# Design review: a minibinder against 2-iminobutanoate/2-iminopropanoate deaminase

The binder covers a surface made of one helix face and two neighbouring loops on 2-iminobutanoate/2-iminopropanoate deaminase from Pseudomonadota. The binder itself has 65 residues in three helices.

Target sequence: MKEIIEVPFLSDALRRLNTPTSLLIRSGSMLYTCGLPPLDPLTGNIVRGTIVEQTHAVLQVMKVVLESAGSCLDNVVKTTIFVTDPSMMDEVNAVYRKYFPENPPVRSFVAVKPWPFPFDIEIDVVAHL

Starting binder sequence: SDFREAMDQDLPLSEEQIRKYRRLLRALLRYLQEDRKYYAGNPELERLLERFIRKIERILRANRQ

The predicted pose of the binder on its target:
């Protein structure tokens, strides 16, 4: 049984992008997100900038989403990182290490063609409660 | 927004919904206070979030057995 969890501003932002996805689902003791784009969690607006700034924005969204559901970054078991340019990996990793400094989750890192939106990174997450 | 509307208009929220809003507000306040690189400080929004948290905590305290 799945429960769709609304997170104000961020759930609204996804609806404005008109994509067929939920932001956050709970199934039993596990939490699943869509690919989280670099959004401002206070407004839901896309954060423009360098890949460093975008990566921070994604990871801040992740933190807000998980904390609002009663979880945290330490409970993340898997991430999948999508970028539009594989040469960004070192800069993404440098930011990522600040949010997962110890016992990092399992991870996939994938290069993709650009989205029809003005950002270069998404990260999806599986976490436990 | 729906969030501001709920807090301003005393909408009939269950205790579960109130606790969910508390978690969200605390997460947003923490975000605003910790990640000042992306914001040049927003003391009005900080005060607003703190006010909503205090309102929720008063409601939860009044409902305790």
């Amino acid at each position: 049984m799945k429960e769709i969890i609304e997170v104000p501003f961020l759930s609204d932002a996804l609806r404005r992008l008109n994509t067929p996805t939920s932001l956050l689902i709970r199934s039993g003791s596990m939490l699943y997100t869509c690919g989280l784009p670099p959004l401002d969690p206070l407004t839901g607006n896309i954060v423009r900038g360098t890949i460093v700034e975008q990566t921070h924005a994604v990871l801040q969204v992740m933190k807000v989403v998980l904390e609002s559901a009663g979880s945290c970054l330490d409970n993340v078991v898997k991430t999948t990182i999508f970028v539009t340019d594989p040469s960004m990996m070192d800069e993404v990793n440098a930011v990522y290490r600040k949010y997962f400094p110890e016992n990092p989750p399992v991870r996939s890192f994938v290069a993709v063609k650009p989205w029809p939106f003005p950002f270069d990174i998404e990260i999806d997450v599986v976490a436990h409660l | 927004s729906d969030f501001r509307e709920a807090m301003d208009q005393d909408l009939p929220l269950s205790e579960e919904q109130i606790r969910k809003y508390r978690r969200l507000l605390r997460a947003l306040l923490r975000y605003l206070q910790e990640d000042r690189k992306y914001y040049a400080g927003n003391p009005e929004l900080e005060r607003l979030l703190e006010r909503f948290i205090r309102k929720i905590e008063r409601i939860l305290r009044a409902n305790r057995q």

One target loop presents Val7, Pro8 and Phe9, and the other runs from Asp40 through Pro41 and Leu42 to Thr43. The target helix contributes His56, Gln60, Lys63, Val64, Glu67 and Ser68. The binder's second helix makes most of the starting contacts.

Every structure and binding outcome here is predicted, and none is measured. Each step is a variant of the reference, the best design up to that point, and is ranked against it.

## The second helix along the target

Step 1 changes binder Ser1 to Leu, Arg23 to Trp and Ala27 to His. Ser1 has no lasting target contact, Arg23 rests on target Ser68 and hydrogen-bonds to its backbone, and Ala27 sits against target Val64. The trio is flagged as far looser in predicted binding, and the start remains the reference. No reliable bound structure emerges. Two large rings may crowd the target helix, but the substitutions cannot be judged separately.

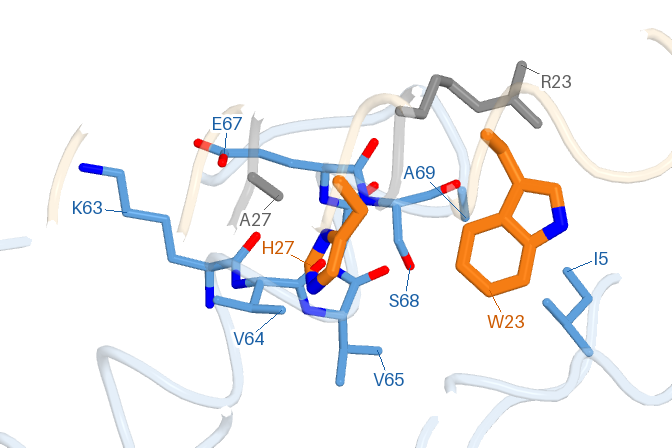
Arg23 to Trp and Ala27 to His, laid onto the earlier pose near target Val64, Glu67 and Ser68, with old side chains gray, new ones orange and target residues blue. Each close-up shows one of several predicted models, with close polar atoms joined by dashes; a bond that most other predictions lack is treated as absent in the text.

Step 2 changes binder Tyr31 to Val, Asp35 to Thr and Lys37 to Ile. Tyr31 lies across target Pro41, Leu42 and Gln60, Asp35 has no steady partner, and Lys37 grazes target His56. The change is predicted to hurt binding badly. The variant cannot be placed with confidence, perhaps because valine is too short to bridge loop and helix.

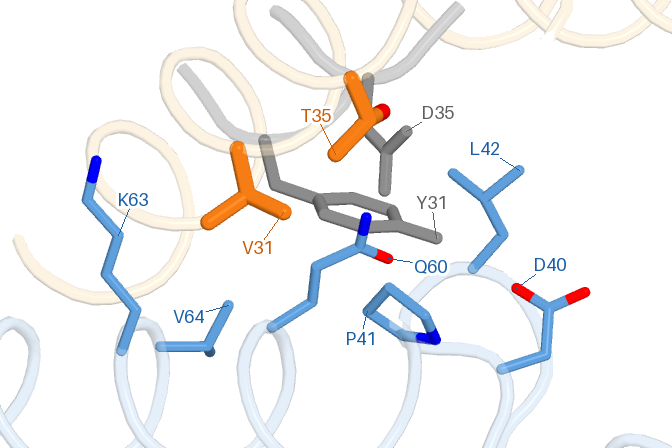
Tyr31 to Val and Asp35 to Thr, beside target Pro41, Leu42 and Gln60.

Step 3 changes binder Phe3 to Val and Tyr31 to Gln, replacing the same bridging ring and another that only brushes target Pro8. On the target, the pair is computed to be a severe impairment. Its placement is again uncertain. Losing Tyr31 is common to this step and the previous one, which suggests the ring matters, though neither isolates it.

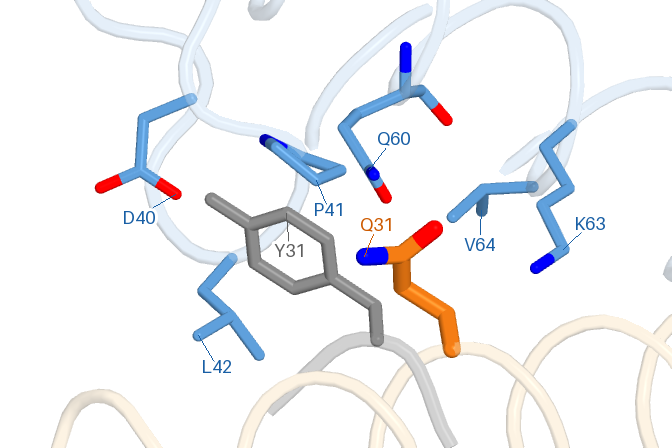
Tyr31 to Gln, laid onto the earlier pose near target Pro41, Leu42 and Gln60.

Step 4 changes binder Arg23 to Ser and Leu24 to Met. Both old residues touch target Ser68, and Leu24 also meets Pro8. With these, the binder is expected to hold the target less firmly. There is no dependable pose to inspect, so a shorter reach at 23 and a more flexible chain at 24 are both possible causes.

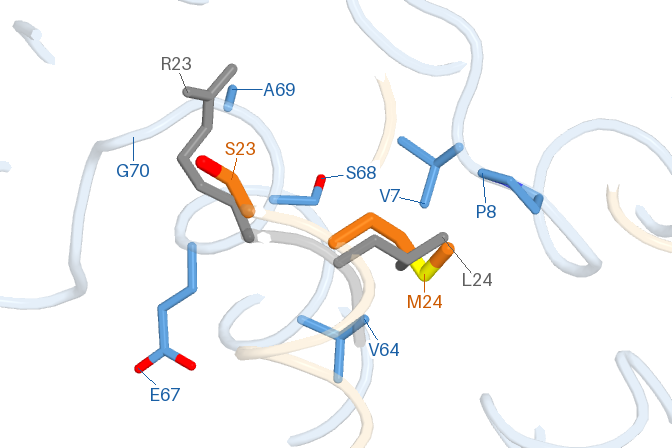
Leu24 to Met and Arg23 to Ser, beside target Pro8, Val64 and Ser68.

## The margins of the site

Step 5 changes binder Leu32 to Phe, where the leucine just reaches target Leu42. The substitution sharply reduces predicted affinity. No trustworthy complex results. Since Leu32 has so little target contact, the larger ring may be disturbing the binder's own packing.

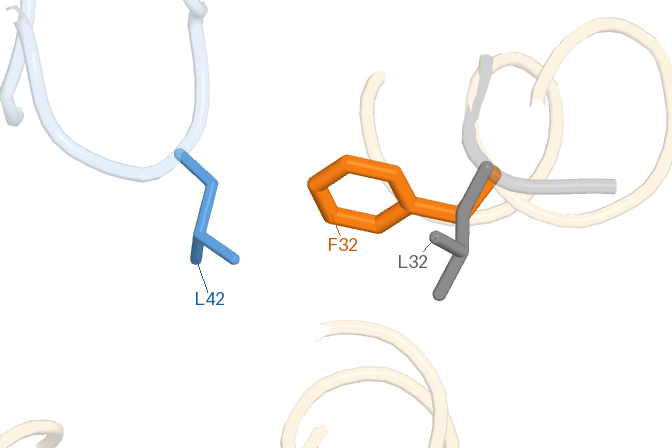
Leu32 to Phe, beside target Leu42.

Step 6 changes binder Phe3 to Met, at the first helix's glancing contact with target Pro8. The prediction flags it as looser than the reference. The bound arrangement is unresolved, and the contacts do not explain the loss.

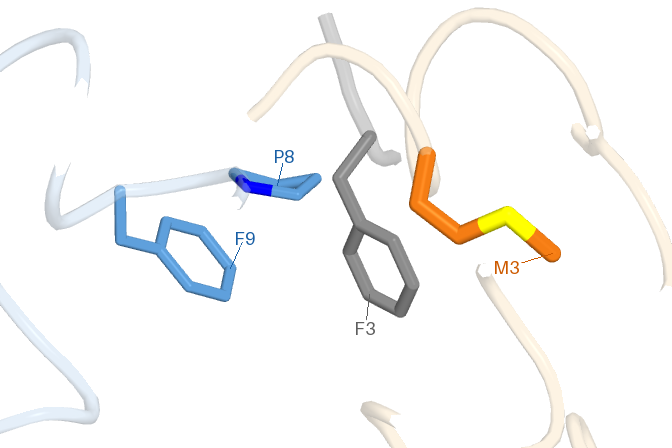
Phe3 to Met, beside target Pro8 and Phe9.

Step 7 changes binder Asp35 to Asn, at a position with no steady target partner. The change is predicted to help binding, and this variant becomes the reference. Asn35 hydrogen-bonds to target His56 and Gln60. An amide can donate as well as accept hydrogen bonds and costs less to desolvate than a carboxylate, which probably suits this polar patch. Elsewhere, binder Phe3 and Arg4 settle onto target Pro8 and Phe9, while binder Arg23 loses its backbone hydrogen bond.

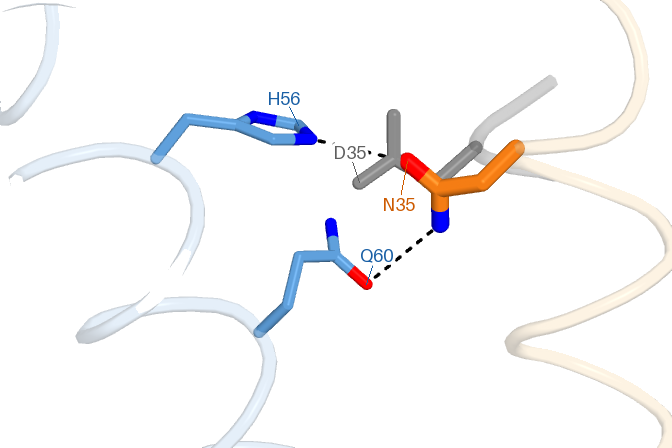
Asp35 to Asn, beside target His56 and Gln60.

Step 8 changes binder Arg4 to Glu. The arginine touches target Phe9, forms a salt bridge with Asp12 and sits near the like-charged Arg16. On the target, this is a predicted wash, and the reference keeps Arg4. Glu4 contacts target Pro8, Phe9 and Asp12 and hydrogen-bonds to the Phe9 backbone, while binder Phe3 and Met7 leave Phe9. With both charges nearby on the target, reversal may simply trade one repulsion for another.

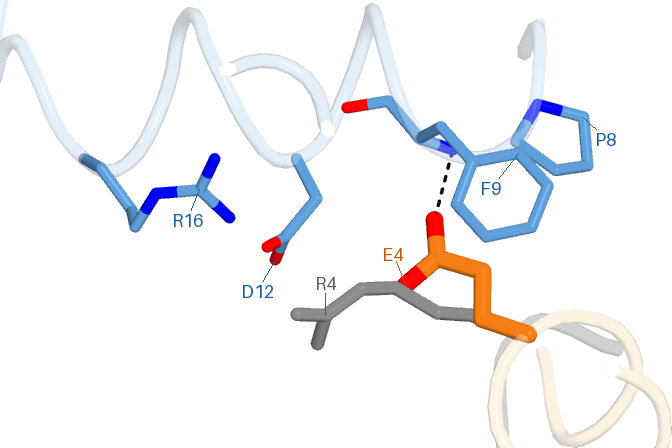
Arg4 to Glu, beside target Phe9, Asp12 and Arg16.

## Between the target's loops and helix

Step 9 changes binder Leu24 to Ser, Leu32 to Ile and Asn35 to Tyr. Leu24 touches target Pro8 and Ser68, Leu32 meets Leu42, and Asn35 bonds to His56 and Gln60. With all three, the modelled binder holds the target less firmly. Ser24 keeps Pro8 and hydrogen-bonds to Ser68, and Ile32 keeps Leu42, but Tyr35 finds no steady partner. Losing the Asn35 bonds is a plausible cause, as is the reduced nonpolar surface at 24.

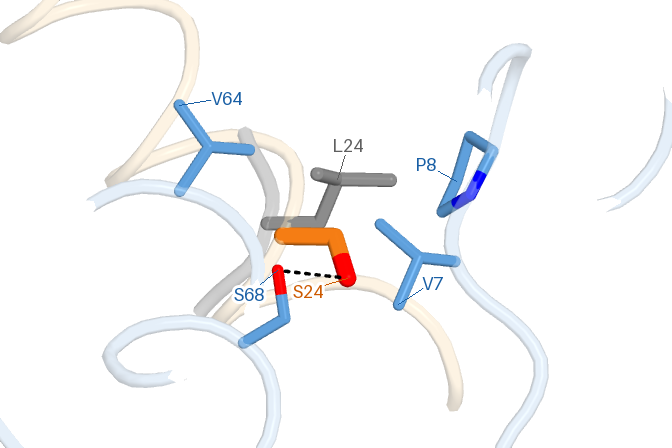
Leu24 to Ser, beside target Pro8 and Ser68.

Step 10 changes binder Leu28 to Tyr and Asn35 to His. Leu28 sits among target Phe9, Pro41, Leu42 and Val64, and Asn35 makes its two hydrogen bonds. The change is computed to enhance affinity, and both substitutions enter the reference. Tyr28 keeps Phe9, Pro41 and Val64 and adds a hydrogen bond to the target Pro8 backbone. His35 bonds to Gln60 alone. Tyrosine may suit this site because its ring covers nonpolar surface while its hydroxyl reaches exposed loop backbone.

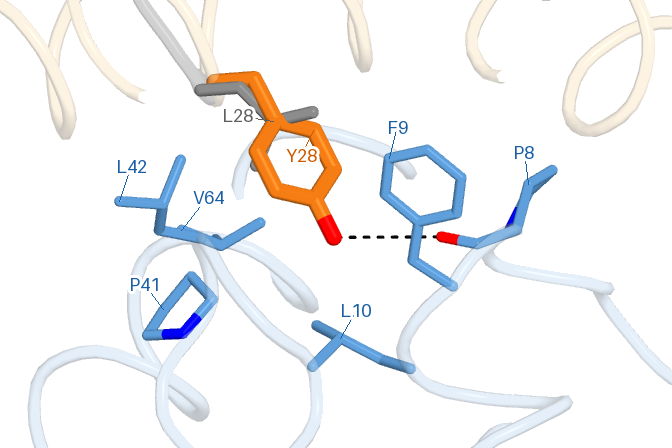
Leu28 to Tyr, among target Pro8, Phe9, Pro41 and Val64.

Step 11 changes binder Tyr28 to Leu, undoing that substitution between the two target loops while keeping His35. The reversion is flagged as looser in predicted binding, so Tyr28 stays. Leu28 touches target Phe9, Pro41 and Leu42, but its side chain cannot bond to the backbone. Binder His35 and Tyr39 also lose their hydrogen bonds to target Gln60 and Asp40. This comparison isolates a benefit from Tyr28, which may help seat the whole helix.

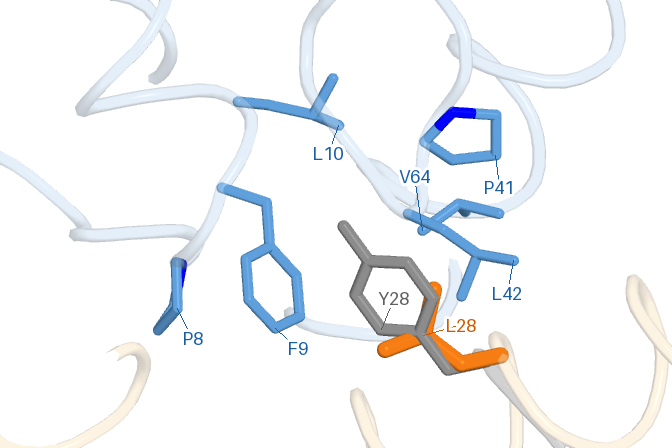
Tyr28 to Leu, among target Pro8, Phe9, Pro41 and Leu42.

Step 12 changes binder Leu49 to Phe, where the third helix rests on target Leu42. The change is expected to hurt binding greatly. No convincing pose is found. As at position 32, there may be too little room for a ring.

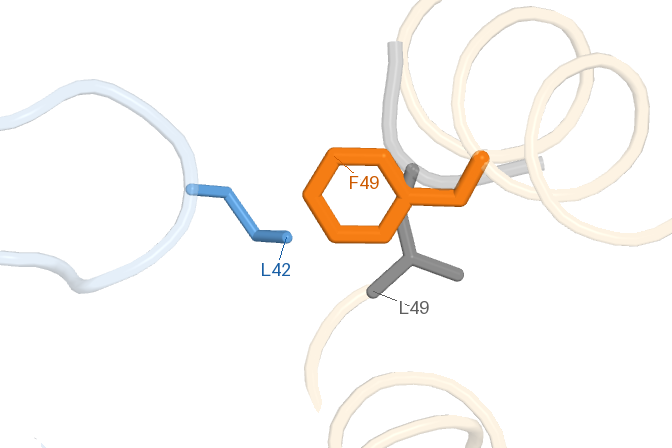
Leu49 to Phe, beside target Leu42.

Step 13 changes binder Leu24 to Tyr, His35 to Asn and Leu49 to Ala. Leu24 touches target Val7, Pro8 and Ser68, His35 bonds to Gln60, and Leu49 meets Leu42. On the target, the set is a predicted improvement, and all three are carried forward. Tyr24 covers Val7, Pro8 and Val64 and bonds to the Pro8 backbone. Asn35 engages both His56 and Gln60, Ala49 scarcely reaches Leu42, and binder Tyr38 and Leu45 gain contacts with target His56 and Thr43. The ring and the restored amide could both contribute, but their shares are unknown.

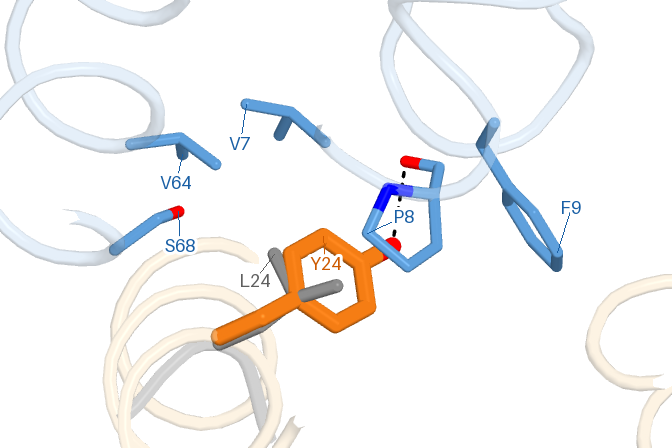
Leu24 to Tyr, beside target Val7, Pro8 and Val64.

## The binder's aromatic face

Step 14 changes binder Arg30 to Thr and Tyr31 to Lys. Arg30 forms a salt bridge with target Glu67, and Tyr31 lies on Pro41, Gln60 and Val64. With both, the binder is predicted to hold the target far less firmly. It has no well-defined placement. Threonine cannot keep the salt bridge, and lysine would bring charge onto a largely nonpolar patch, so either could be responsible.

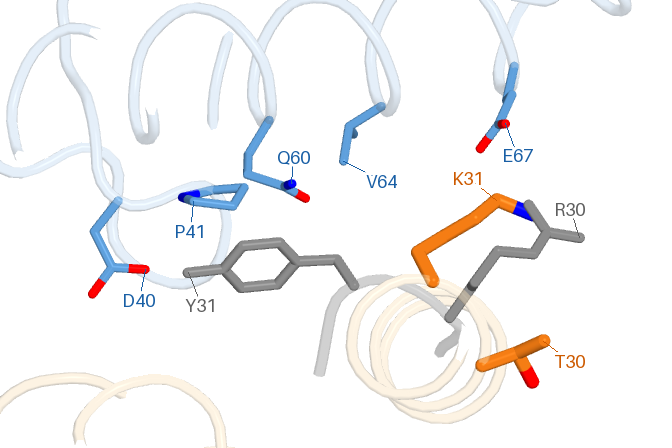
Tyr31 to Lys and Arg30 to Thr, beside target Pro41, Gln60, Val64 and Glu67.

Step 15 changes binder Tyr24 to Phe, removing the hydroxyl from a residue that bonds to the target Pro8 backbone. The substitution enhances predicted affinity and joins the reference. Phe24 keeps target Val7, Pro8 and Val64 and adds Phe9. The hydrogen bond appears dispensable, perhaps because it does not repay the cost of burying a hydroxyl here.

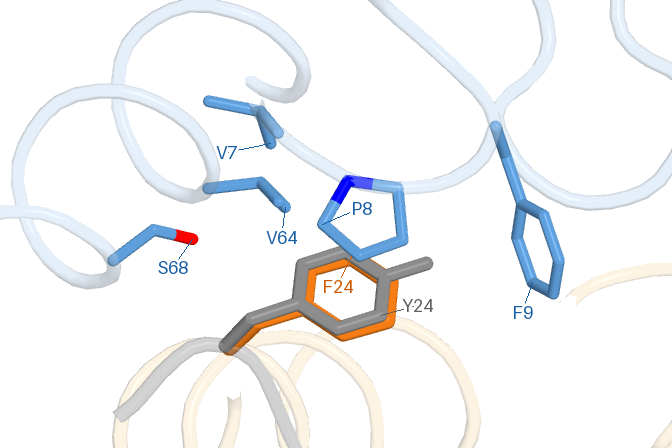
Tyr24 to Phe, among target Val7, Pro8, Phe9 and Val64.

Step 16 changes binder Tyr21 to Ile and Tyr39 to Lys. Tyr21 touches target Pro8, while Tyr39 lies against Asp40 and Leu42 and hydrogen-bonds to Asp40. The prediction flags the pair as much looser than the reference. Ile21 touches Pro8 and Phe9, but Lys39 moves to target Val47 and the Arg48 backbone instead of pairing with Asp40. Binder Tyr28 also loses target Phe9. The binder seems to shift, possibly because Tyr39 no longer anchors that end of the helix.

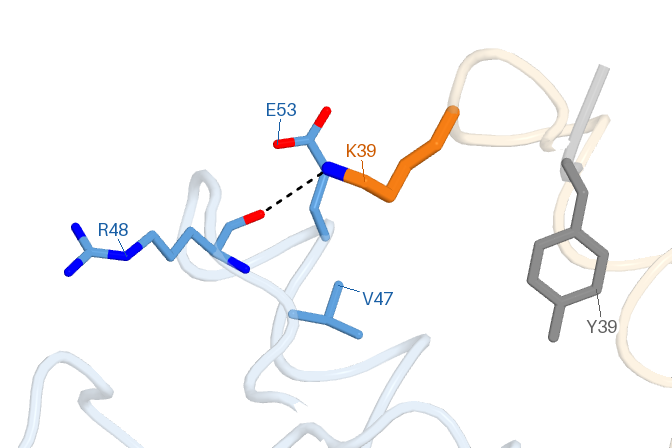
Tyr39 to Lys, with the old binder laid onto the new pose near target Val47, Arg48 and Glu53.

Step 17 changes binder Phe24 to Met, replacing the ring that meets target Val7, Pro8, Phe9 and Val64. The change hurts computed binding severely, and Phe24 stays. Met24 keeps Val7 and Pro8 and picks up Ser68, but loses Phe9 and Val64. Hydrophobicity alone seems insufficient, and a broad, rigid ring probably spans loop and helix better.

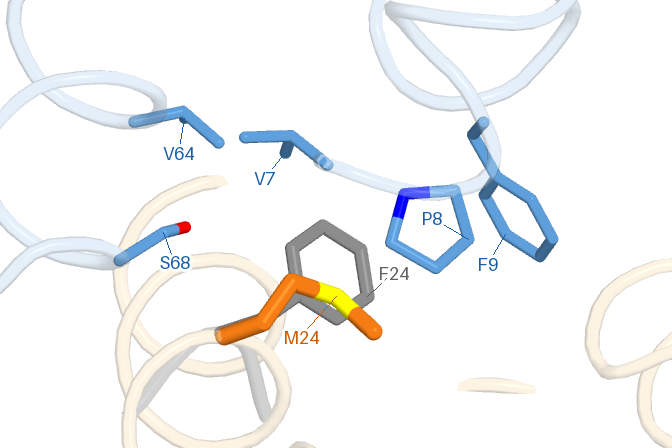
Phe24 to Met, among target Val7, Pro8, Phe9, Val64 and Ser68.

## The interface as a whole

The best design is the step 15 variant, predicted to bind far better than the start. It differs by Leu24 to Phe, Leu28 to Tyr, Asp35 to Asn and Leu49 to Ala.

Final binder sequence: SDFREAMDQDLPLSEEQIRKYRRFLRAYLRYLQENRKYYAGNPELERLAERFIRKIERILRANRQ

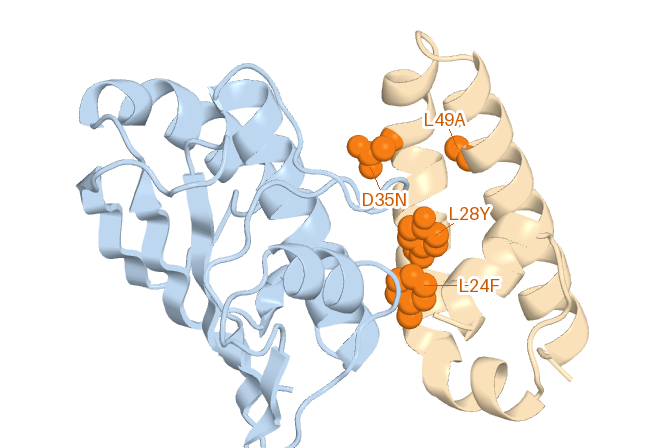
The final complex, with the target pale blue, the binder pale orange and side chains that differ from the start as orange spheres.

The predictions favor an aromatic stripe on the binder's second helix. Position 24 does best with a plain phenyl ring against target Val7, Pro8, Phe9 and Val64. Position 28 prefers tyrosine to leucine, covering target Phe9 and Pro41 and bonding to loop backbone, at Pro41 in the final model. Binder Tyr31 and Tyr39 look worth keeping, although each is only ever replaced alongside other substitutions.

Beside the stripe, the predictions favor a neutral hydrogen-bonding side chain at binder position 35, where asparagine reaches both target His56 and Gln60. Binder Arg30 and Glu34 retain salt bridges with target Glu67 and Lys63, whose separate value is untested. The predictions argue against aspartate at binder position 35, methionine at 3 or 24, and phenylalanine at 32 or 49 near target Leu42.